# Designing a nanobody against an Actinokineospora DUF3558 protein

The target is a DUF3558 domain-containing protein from Actinokineospora.

Target sequence: MSTTATTPVAAIDPCEWLPDSVVRELEITTPARPKKLKAGASCRWRAEKPVIADSFSIDITYYQDRGLTDFKGDQPRTPVRVGQHEGFQTLDDSKTGCVVALGLTDTSSVDIYVLGGPESQWCATANTVANQVESKVP

Starting nanobody, numbered sequentially along the chain: EVQLVESGGRLVRTGGSLRLSCAASGSHEEQEDHGWFRQAPGKEREVVALILTQVDSWWHADFVKGRFTISRDNAKNTVYLQMNSLKPEDTAVYYCAAEFIIKQYKYWGQGTQVTVSS

This is the structural model for those sequences.
């Protein structure tokens, strides 16, 4: 029997991982918005700017049953290390943003996804967020 | 599973307007982002606009330049793309897509052809 199906996800809440100082620094304009997954949890924030092209969102998603090798995307991956976590950064396949994916176990992971805003800032912002939340990642 | 059916594509003249519809059906346990994409002959599929459901916001590609507006009618489970000031370079097959897992667009419609004539 798979033990991953019995692990409670409700105790993990990515909405609690982003420090208020980072919310202020990134000029986030919305409350943290949780989303539950079958085997994981996600949280979304948005920084609305006067020009929509400058506006961006951040998704932090914990996957209980999806490791780094399960990541589905065709864009080039650049290895990264955030604290004690190994992973990679990559653009999403629609080229609307950047993902920093961190491995937790062989079958679990965390994604930090930044969508929108200036293209030159997508991955920089995703890495900044990853560094700020790494100590709270299980 | 989710099924998406686009409608509304047709021939219009330069400067004209058109509204595309994407009716969604089927079961899905997770709230999802929706998007409109397009593909012209010989070109790669590109994102046109996204609805960012959990923050009640949207994103539009730079080439839209304020001409297109994405919207959603939750009661009808339908996503729209209002297209104004159409240009010949907007000629393409337009696809509706829905996100299954964060930023993985798994569900796609069959497409609706938009042709903009001089």
């Amino acid at each position: 029997m798979s033990t991953t199906a019995t692990t409670p996800v409700a105790a993990i809440d990515p909405c609690e991982w982003l420090p208020d100082s980072v919310v202020r620094e990134l000029e986030i304009t919305t409350p943290a918005r949780p989303k539950k997954l079958k085997a994981g949890a996600s949280c979304r924030w948005r920084a609305e700017k006067p020009v929509i092209a400058d506006s961006f969102s951040i998704d932090i998603t914990y996957y209980q049953d999806r490791g780094l090798t399960d990541f589905k995307g065709d864009q080039p991956r650049t290895p990264v290390r955030v604290g004690q976590h190994e992973g990679f950064q990559t653009l999403d396949d629609s080229k609307t943003g950047c993902v920093v994916a961190l491995g937790l176990t062989d079958t679990s992971s965390v994604d930090i996804y930044v969508l929108g805003g200036p293209e030159s800032q997508w991955c920089a912002t995703a890495n900044t967020v990853a560094n700020q939340v790494e100590s709270k990642v299980p | 599973e989710v099924q998406l059916v686009e409608s509304g594509g047709r021939l219009v003249r330069t400067g004209g307007s058109l509204r595309l519809s994407c009716a969604a059906s089927g079961s899905h346990e997770e709230q999802e982002d929706h998007g409109w994409f397009r593909q012209a002959p010989g070109k790669e599929r590109e994102v046109v606009a996204l609805i960012l459901t959990q923050v009640d916001s949207w994103w539009h590609a730079d080439f839209v330049k304020g001409r297109f507006t994405i919207s959603r009618d939750n009661a009808k489970n339908t996503v729209y793309l209002q297209m104004n000031s159409l240009k010949p370079e907007d000629t393409a097959v337009y696809y509706c897509a829905a996100e299954f897992i964060i930023k993985q667009y798994k569900y796609w419609g069959q497409g609706t052809q938009v042709t903009v004539s001089s």

All structures and binding outcomes described here are computed predictions, and none has been measured.

Round 1. The binder's Asp33, in CDR1, forms a salt bridge with target Arg44, so what follows from mutating Asp33 to Tyr? Predicted binding is far weaker, and the starting design remains the incumbent, the best so far. The variant cannot be placed reliably on the target, but losing the negative charge beside the arginine is a likely cause.

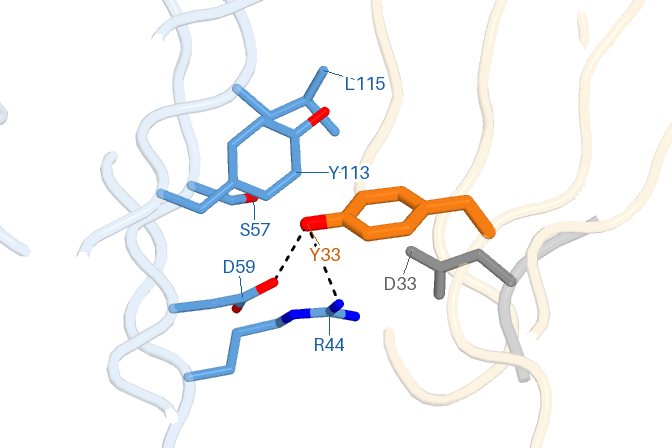
Asp33 to Tyr, with the old side chain in gray, the new one in orange, and target residues including Arg44, Asp59 and Tyr113 in blue. These views use one predicted model apiece and draw its polar contacts as dashes; a bond that most other predictions lack is treated as absent in the text.

Round 2. What does Ser57 to Asn do in CDR2, where the binder's serine hydrogen-bonds to target Glu48? Computed binding goes down sharply, leaving no trustworthy pose. Asparagine can also donate a hydrogen bond, so the serine's short reach may be what matters.

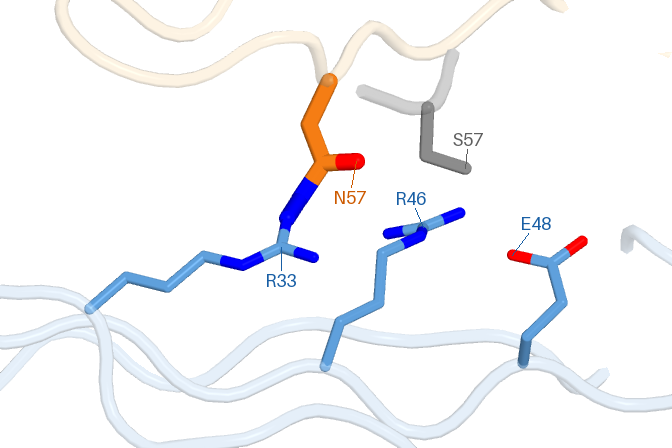
Ser57 to Asn, beside target Arg33, Arg46 and Glu48.

Round 3. The binder's Val55 rests against target Arg44 and Arg46. How does Val55 to Pro fare? Predicted binding is weaker, and the new contacts are uncertain. Proline is nonpolar too, but its ring restricts the backbone and may distort CDR2.

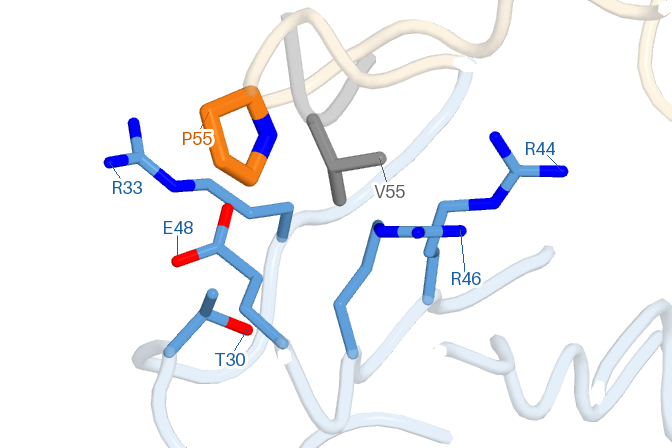
Val55 to Pro, near target Arg33, Arg44 and Arg46.

Round 4. What happens with Leu52 to Asn, at a CDR2 position lying against target Arg46 and Leu115? Computed binding goes far down. No dependable pose emerges, though a polar amide is probably a poor substitute for leucine against a nonpolar surface.

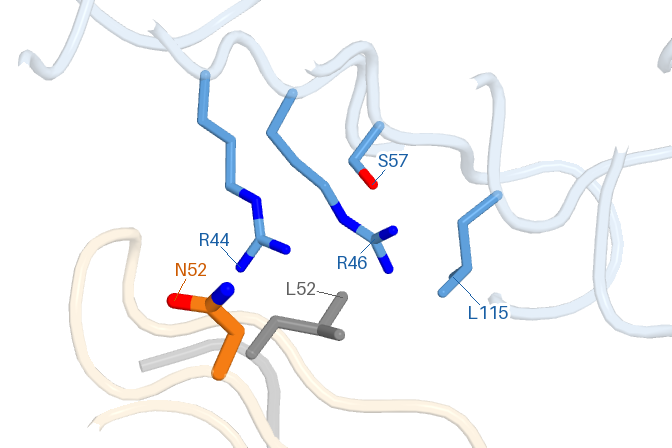
Leu52 to Asn, laid onto the incumbent's pose, with target Arg44, Arg46 and Leu115.

Round 5. The binder's Gln31 only grazes target Lys35, while its Val55 sits on target Arg44 and Arg46. What if Gln31 to Tyr and Val55 to Gln are made together? The pair gives much weaker predicted binding and an uncertain placement. Losing the valine's compact packing could contribute, but the two effects cannot be separated.

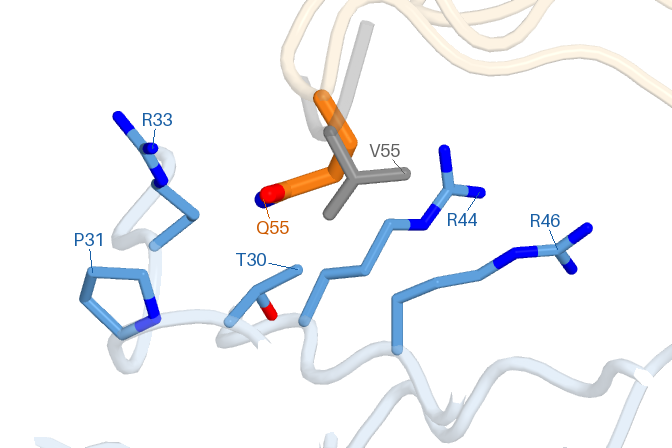
Val55 to Gln, overlaid on the incumbent's pose, near target Arg33, Arg44 and Arg46.

Round 6. How does Trp59 to Leu affect the spot where this CDR2 tryptophan covers target Thr96 and Leu115? Computed binding goes down, with no reliable structure to inspect. Leucine keeps the hydrophobic character but is perhaps too small to span the same patch.

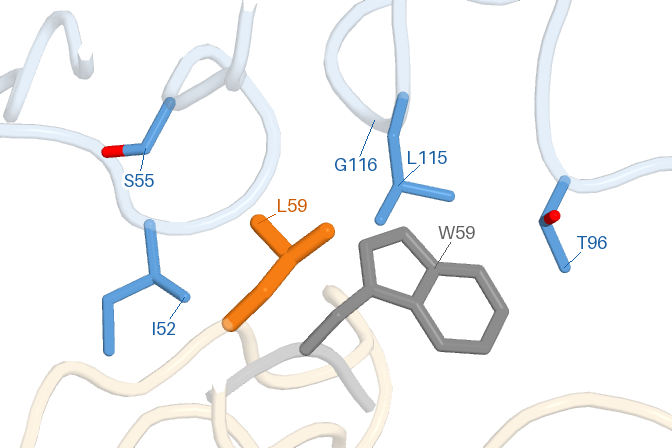
Trp59 to Leu, with target Ile52, Thr96 and Leu115.

Round 7. Given the hydrogen bond between binder Ser57 and the acidic target Glu48, what comes of Ser57 to Arg? Predicted binding is far weaker, and the pose is unresolved. Arginine could pair with glutamate in principle, but it may be too long for this site, and target Arg46 puts a like charge nearby.

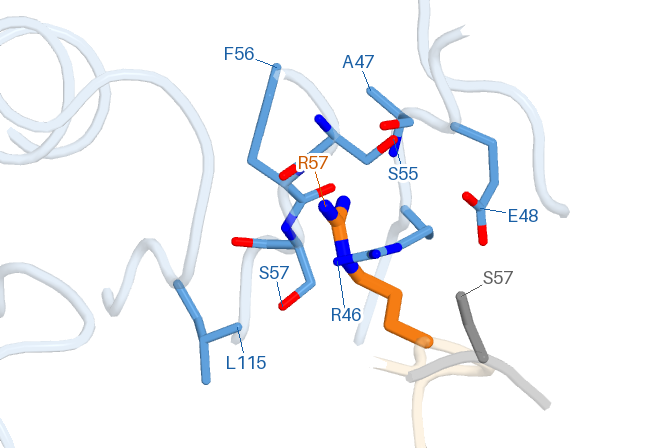
Ser57 to Arg, laid onto the incumbent's pose, with target Arg46, Glu48 and Leu115.

Round 8. Binder Ser57 bonds to target Glu48, and Ile102 in CDR3 leans on target Asp59. What is the result of Ser57 to Ile together with Ile102 to Pro? Computed binding goes down, and the contacts cannot be read with confidence. Isoleucine lacks the serine's hydroxyl, though this round alone cannot tell which mutation is responsible.

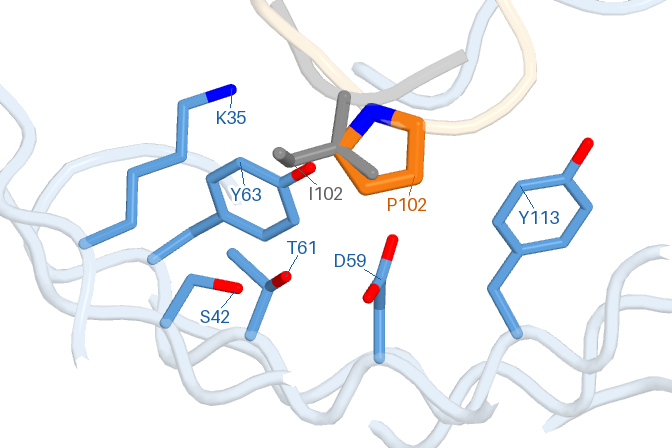
Ile102 to Pro, near target Asp59, Thr61, Tyr63 and Tyr113.

Round 9. What about Leu52 to Asp, which puts an acid where the binder's leucine meets target Arg46 and Leu115? Predicted binding is weaker, though the loss is smaller than with asparagine. The pose is again uncertain. Both mutations give up nonpolar surface, and attraction to the target's arginines may partly compensate in this one.

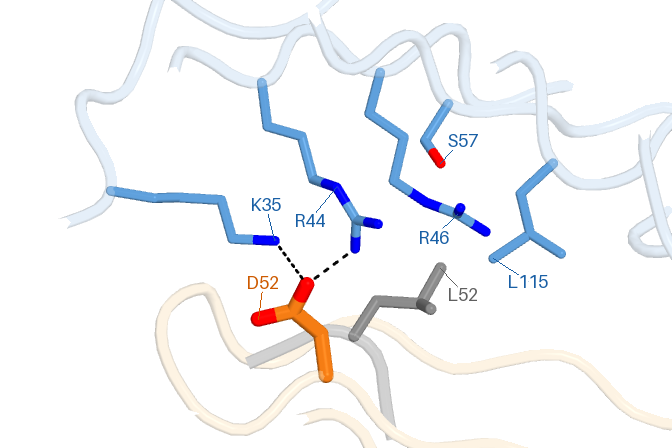
Leu52 to Asp, beside target Arg44, Arg46 and Leu115.

Round 10. In CDR3, Ile101 lies against target Tyr63 and Tyr105 just brushes target Ser94. How do Ile101 to Pro and Tyr105 to Lys fare together? Computed binding goes down steeply, and no convincing complex is predicted. Lost packing or a reshaped loop could explain it, and either mutation might be the cause.

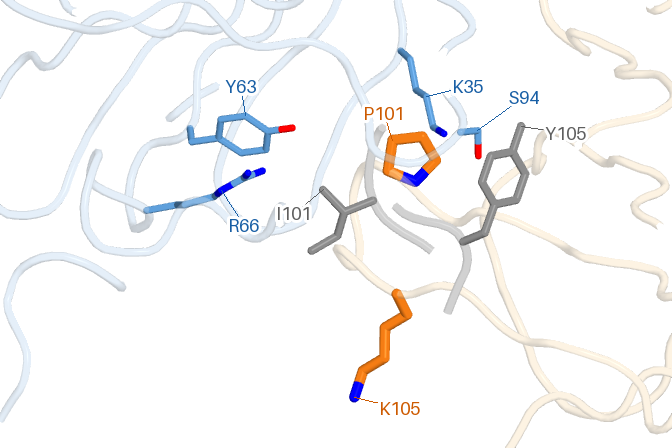
Ile101 to Pro and Tyr105 to Lys, overlaid on the incumbent's pose, with target Tyr63, Arg66 and Ser94.

Round 11. What does Tyr105 to Asn do alone, given this binder residue's faint contact with target Ser94? Predicted binding is weaker, and the variant has no settled pose. So slight a contact does not explain the loss; the ring may instead support the binder's own loop.

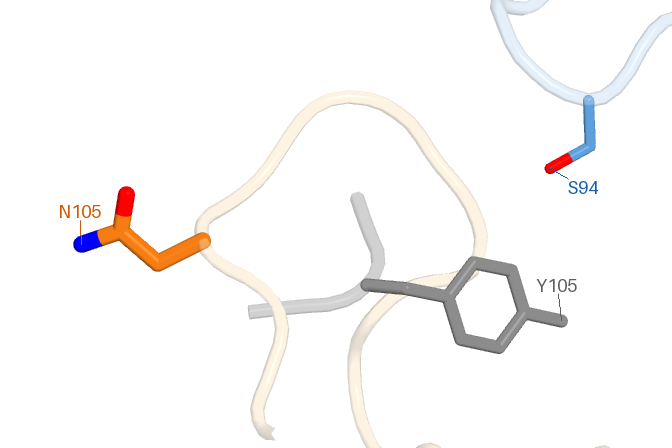
Tyr105 to Asn, laid onto the incumbent's pose, near target Ser94.

Round 12. Binder Ile102 sits against target Asp59, so what happens when Ile102 to Pro is the only mutation? Predicted binding is stronger, and this variant becomes the incumbent. The proline only skims target Lys35, Ser42, Asp59 and Thr61, and binder Gln104 loses its packing against target Lys72. These contacts hardly explain the gain, but proline may hold CDR3 in a suitable shape. The loss in round 8 now points to the isoleucine at binder position 57.

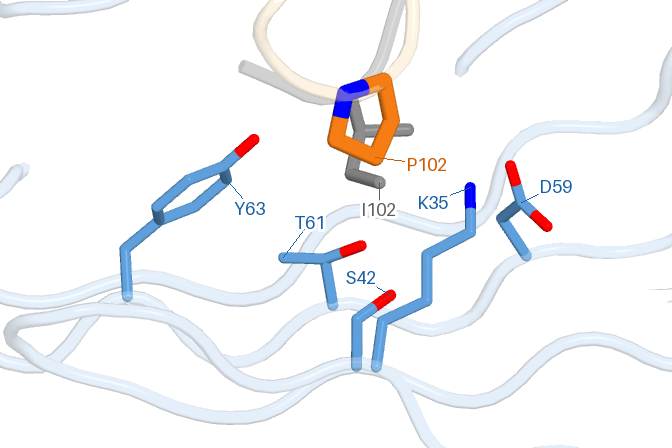
Ile102 to Pro, with target Lys35, Ser42, Asp59 and Thr61.

Round 13. With Pro102 carried forward and binder Asp33 still paired with target Arg44, how does Asp33 to Tyr fare? Computed binding again goes far down, without a reliable pose. The altered CDR3 apparently cannot make up for the missing salt bridge.

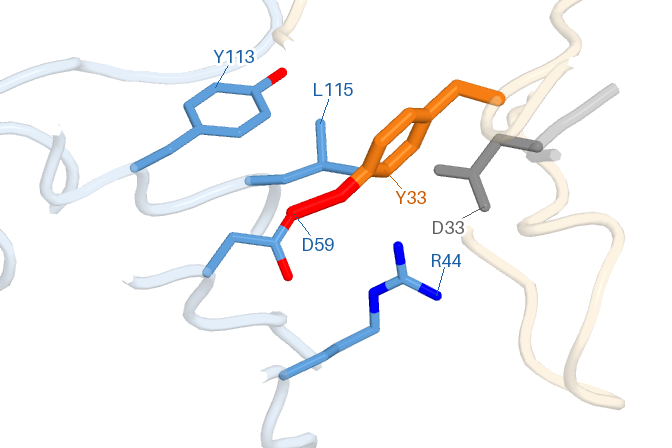
Asp33 to Tyr, near target Arg44, Asp59, Tyr113 and Leu115.

Round 14. The incumbent's Ser57 hydrogen-bonds to both Arg46 and Glu48 of the target. What does Ser57 to Glu bring? Predicted binding is much weaker, and the placement is unclear. Repulsion from Glu48 may contribute, but neutral and positive replacements also lose, which suggests that the site prefers a small hydroxyl side chain.

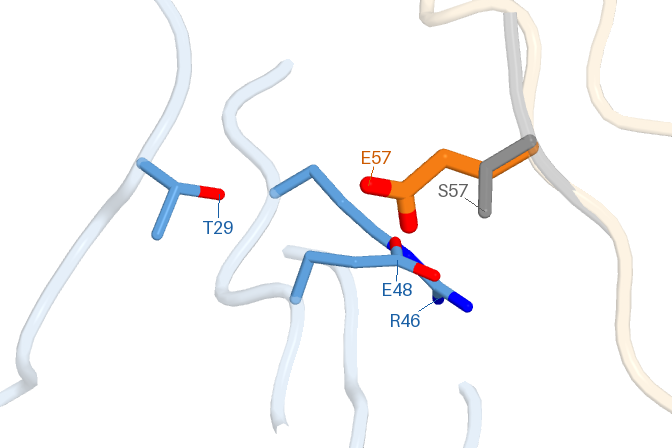
Ser57 to Glu, overlaid on the incumbent's pose, with target Thr29, Arg46 and Glu48.

Round 15. In the incumbent, Gln54 of CDR2 rests on target Lys35 and Arg44, while Glu99 of CDR3 scarcely reaches that lysine. What follows from Gln54 to Leu with Glu99 to Arg? Computed binding goes up greatly, and both mutations join Pro102 in the new incumbent. Leu54 lies against target Arg33 and Lys35, probably using their hydrocarbon stems. Arg99 packs against target Tyr113 and hydrogen-bonds to it, despite the like charge of target Arg44 close by. Binder Glu30 also gains contact with target Leu37 and Lys38, including a hydrogen bond to the latter's backbone. Any of these changes may help, and neither mutation can be credited alone.

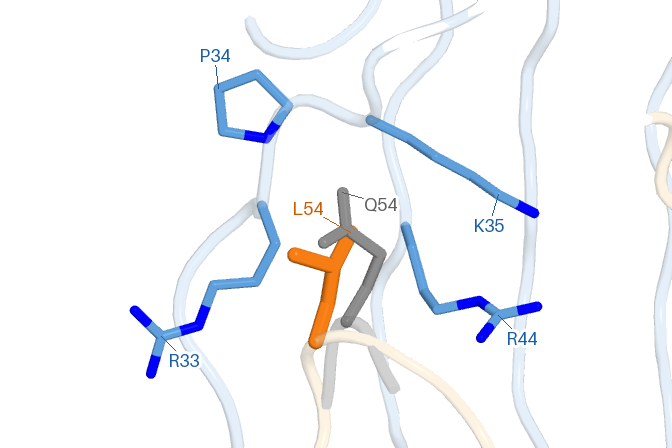
Gln54 to Leu, beside target Arg33, Pro34, Lys35 and Arg44.

Round 16. Binder Asp33 keeps its salt bridge to target Arg44 in this incumbent, so what does Asp33 to Tyr do here? Once more predicted binding is far weaker, with no dependable pose. The same result in three backgrounds suggests that the charge pair anchors the interface.

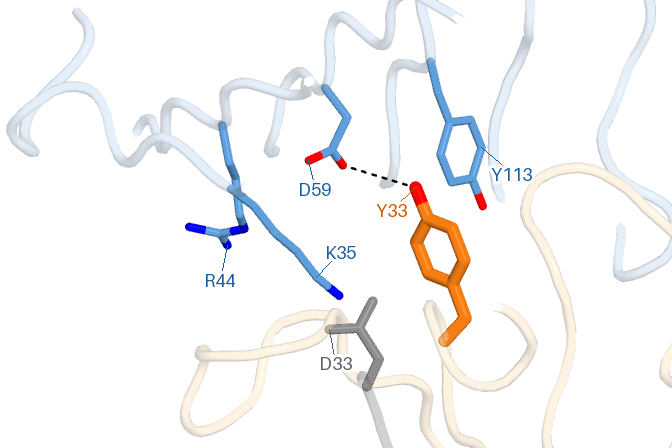
Asp33 to Tyr, with target Lys35, Arg44, Asp59 and Tyr113.

Round 17. Lys103 in CDR3 now touches target Phe71, Asp92 and Val99 and forms a salt bridge with target Asp111. What if Lys103 to Leu accompanies Asp33 to Tyr, at the binder position paired with target Arg44? Computed binding goes down by a wide margin, and the incumbent stays. Tyr33 hydrogen-bonds to target Arg44 and Asp59 and meets target Leu115, while Leu103 retains only Phe71 and Val99. Binder Glu32 gains salt bridges to target Lys35 and Arg44, and binder Leu50 reaches target Thr96, but binder Glu30 loses its contacts. The additions apparently do not repay the losses. Since Asp33 to Tyr is very costly alone, the effect of Leu103 remains unknown.

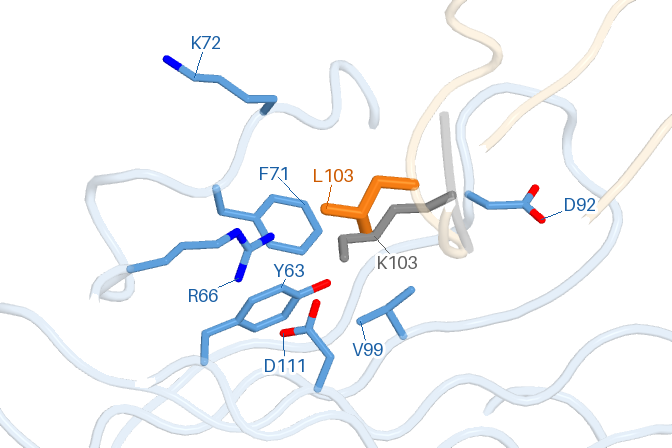
Lys103 to Leu, among target Phe71, Asp92, Val99 and Asp111.

The best design overall comes from round 15 and carries Gln54 to Leu, Glu99 to Arg and Ile102 to Pro. Its predicted binding is far stronger than the starting design's, and its interface is modelled with confidence.

Final sequence: EVQLVESGGRLVRTGGSLRLSCAASGSHEEQEDHGWFRQAPGKEREVVALILTLVDSWWHADFVKGRFTISRDNAKNTVYLQMNSLKPEDTAVYYCAARFIPKQYKYWGQGTQVTVSS

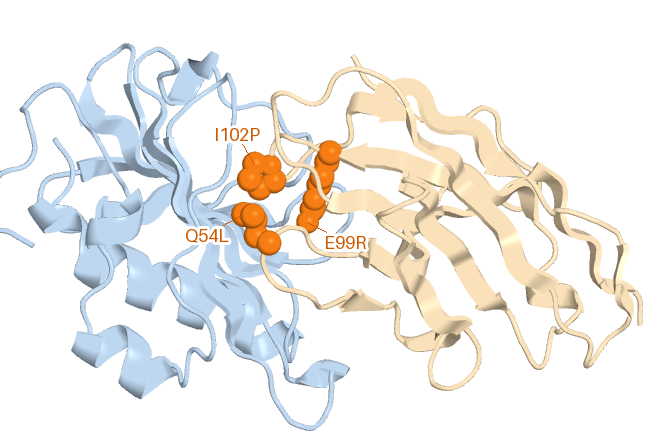
The whole final complex, with the target in pale blue, the binder in pale orange and the side chains that differ from the start as orange spheres.

What does this target want from a binder? The predictions favor an aspartate at binder position 33 facing target Arg44, and a small serine at binder position 57 bonding to target Arg46 and Glu48. Around these they favor nonpolar packing from CDR2: Leu52 on target Leu115, Val55 on target Arg44 and Arg46, and the broad ring of Trp59 over target Thr96 and Leu115.

They also favor proline at binder position 102 and, as a pair, leucine at 54 and arginine at 99. The binder's Lys103 pairs with target Asp111 in the best model, although its contribution is not isolated. The predictions argue against tyrosine at binder position 33, larger side chains at 57, polar ones at 52, proline at 55, leucine at 59 and asparagine in place of Tyr105.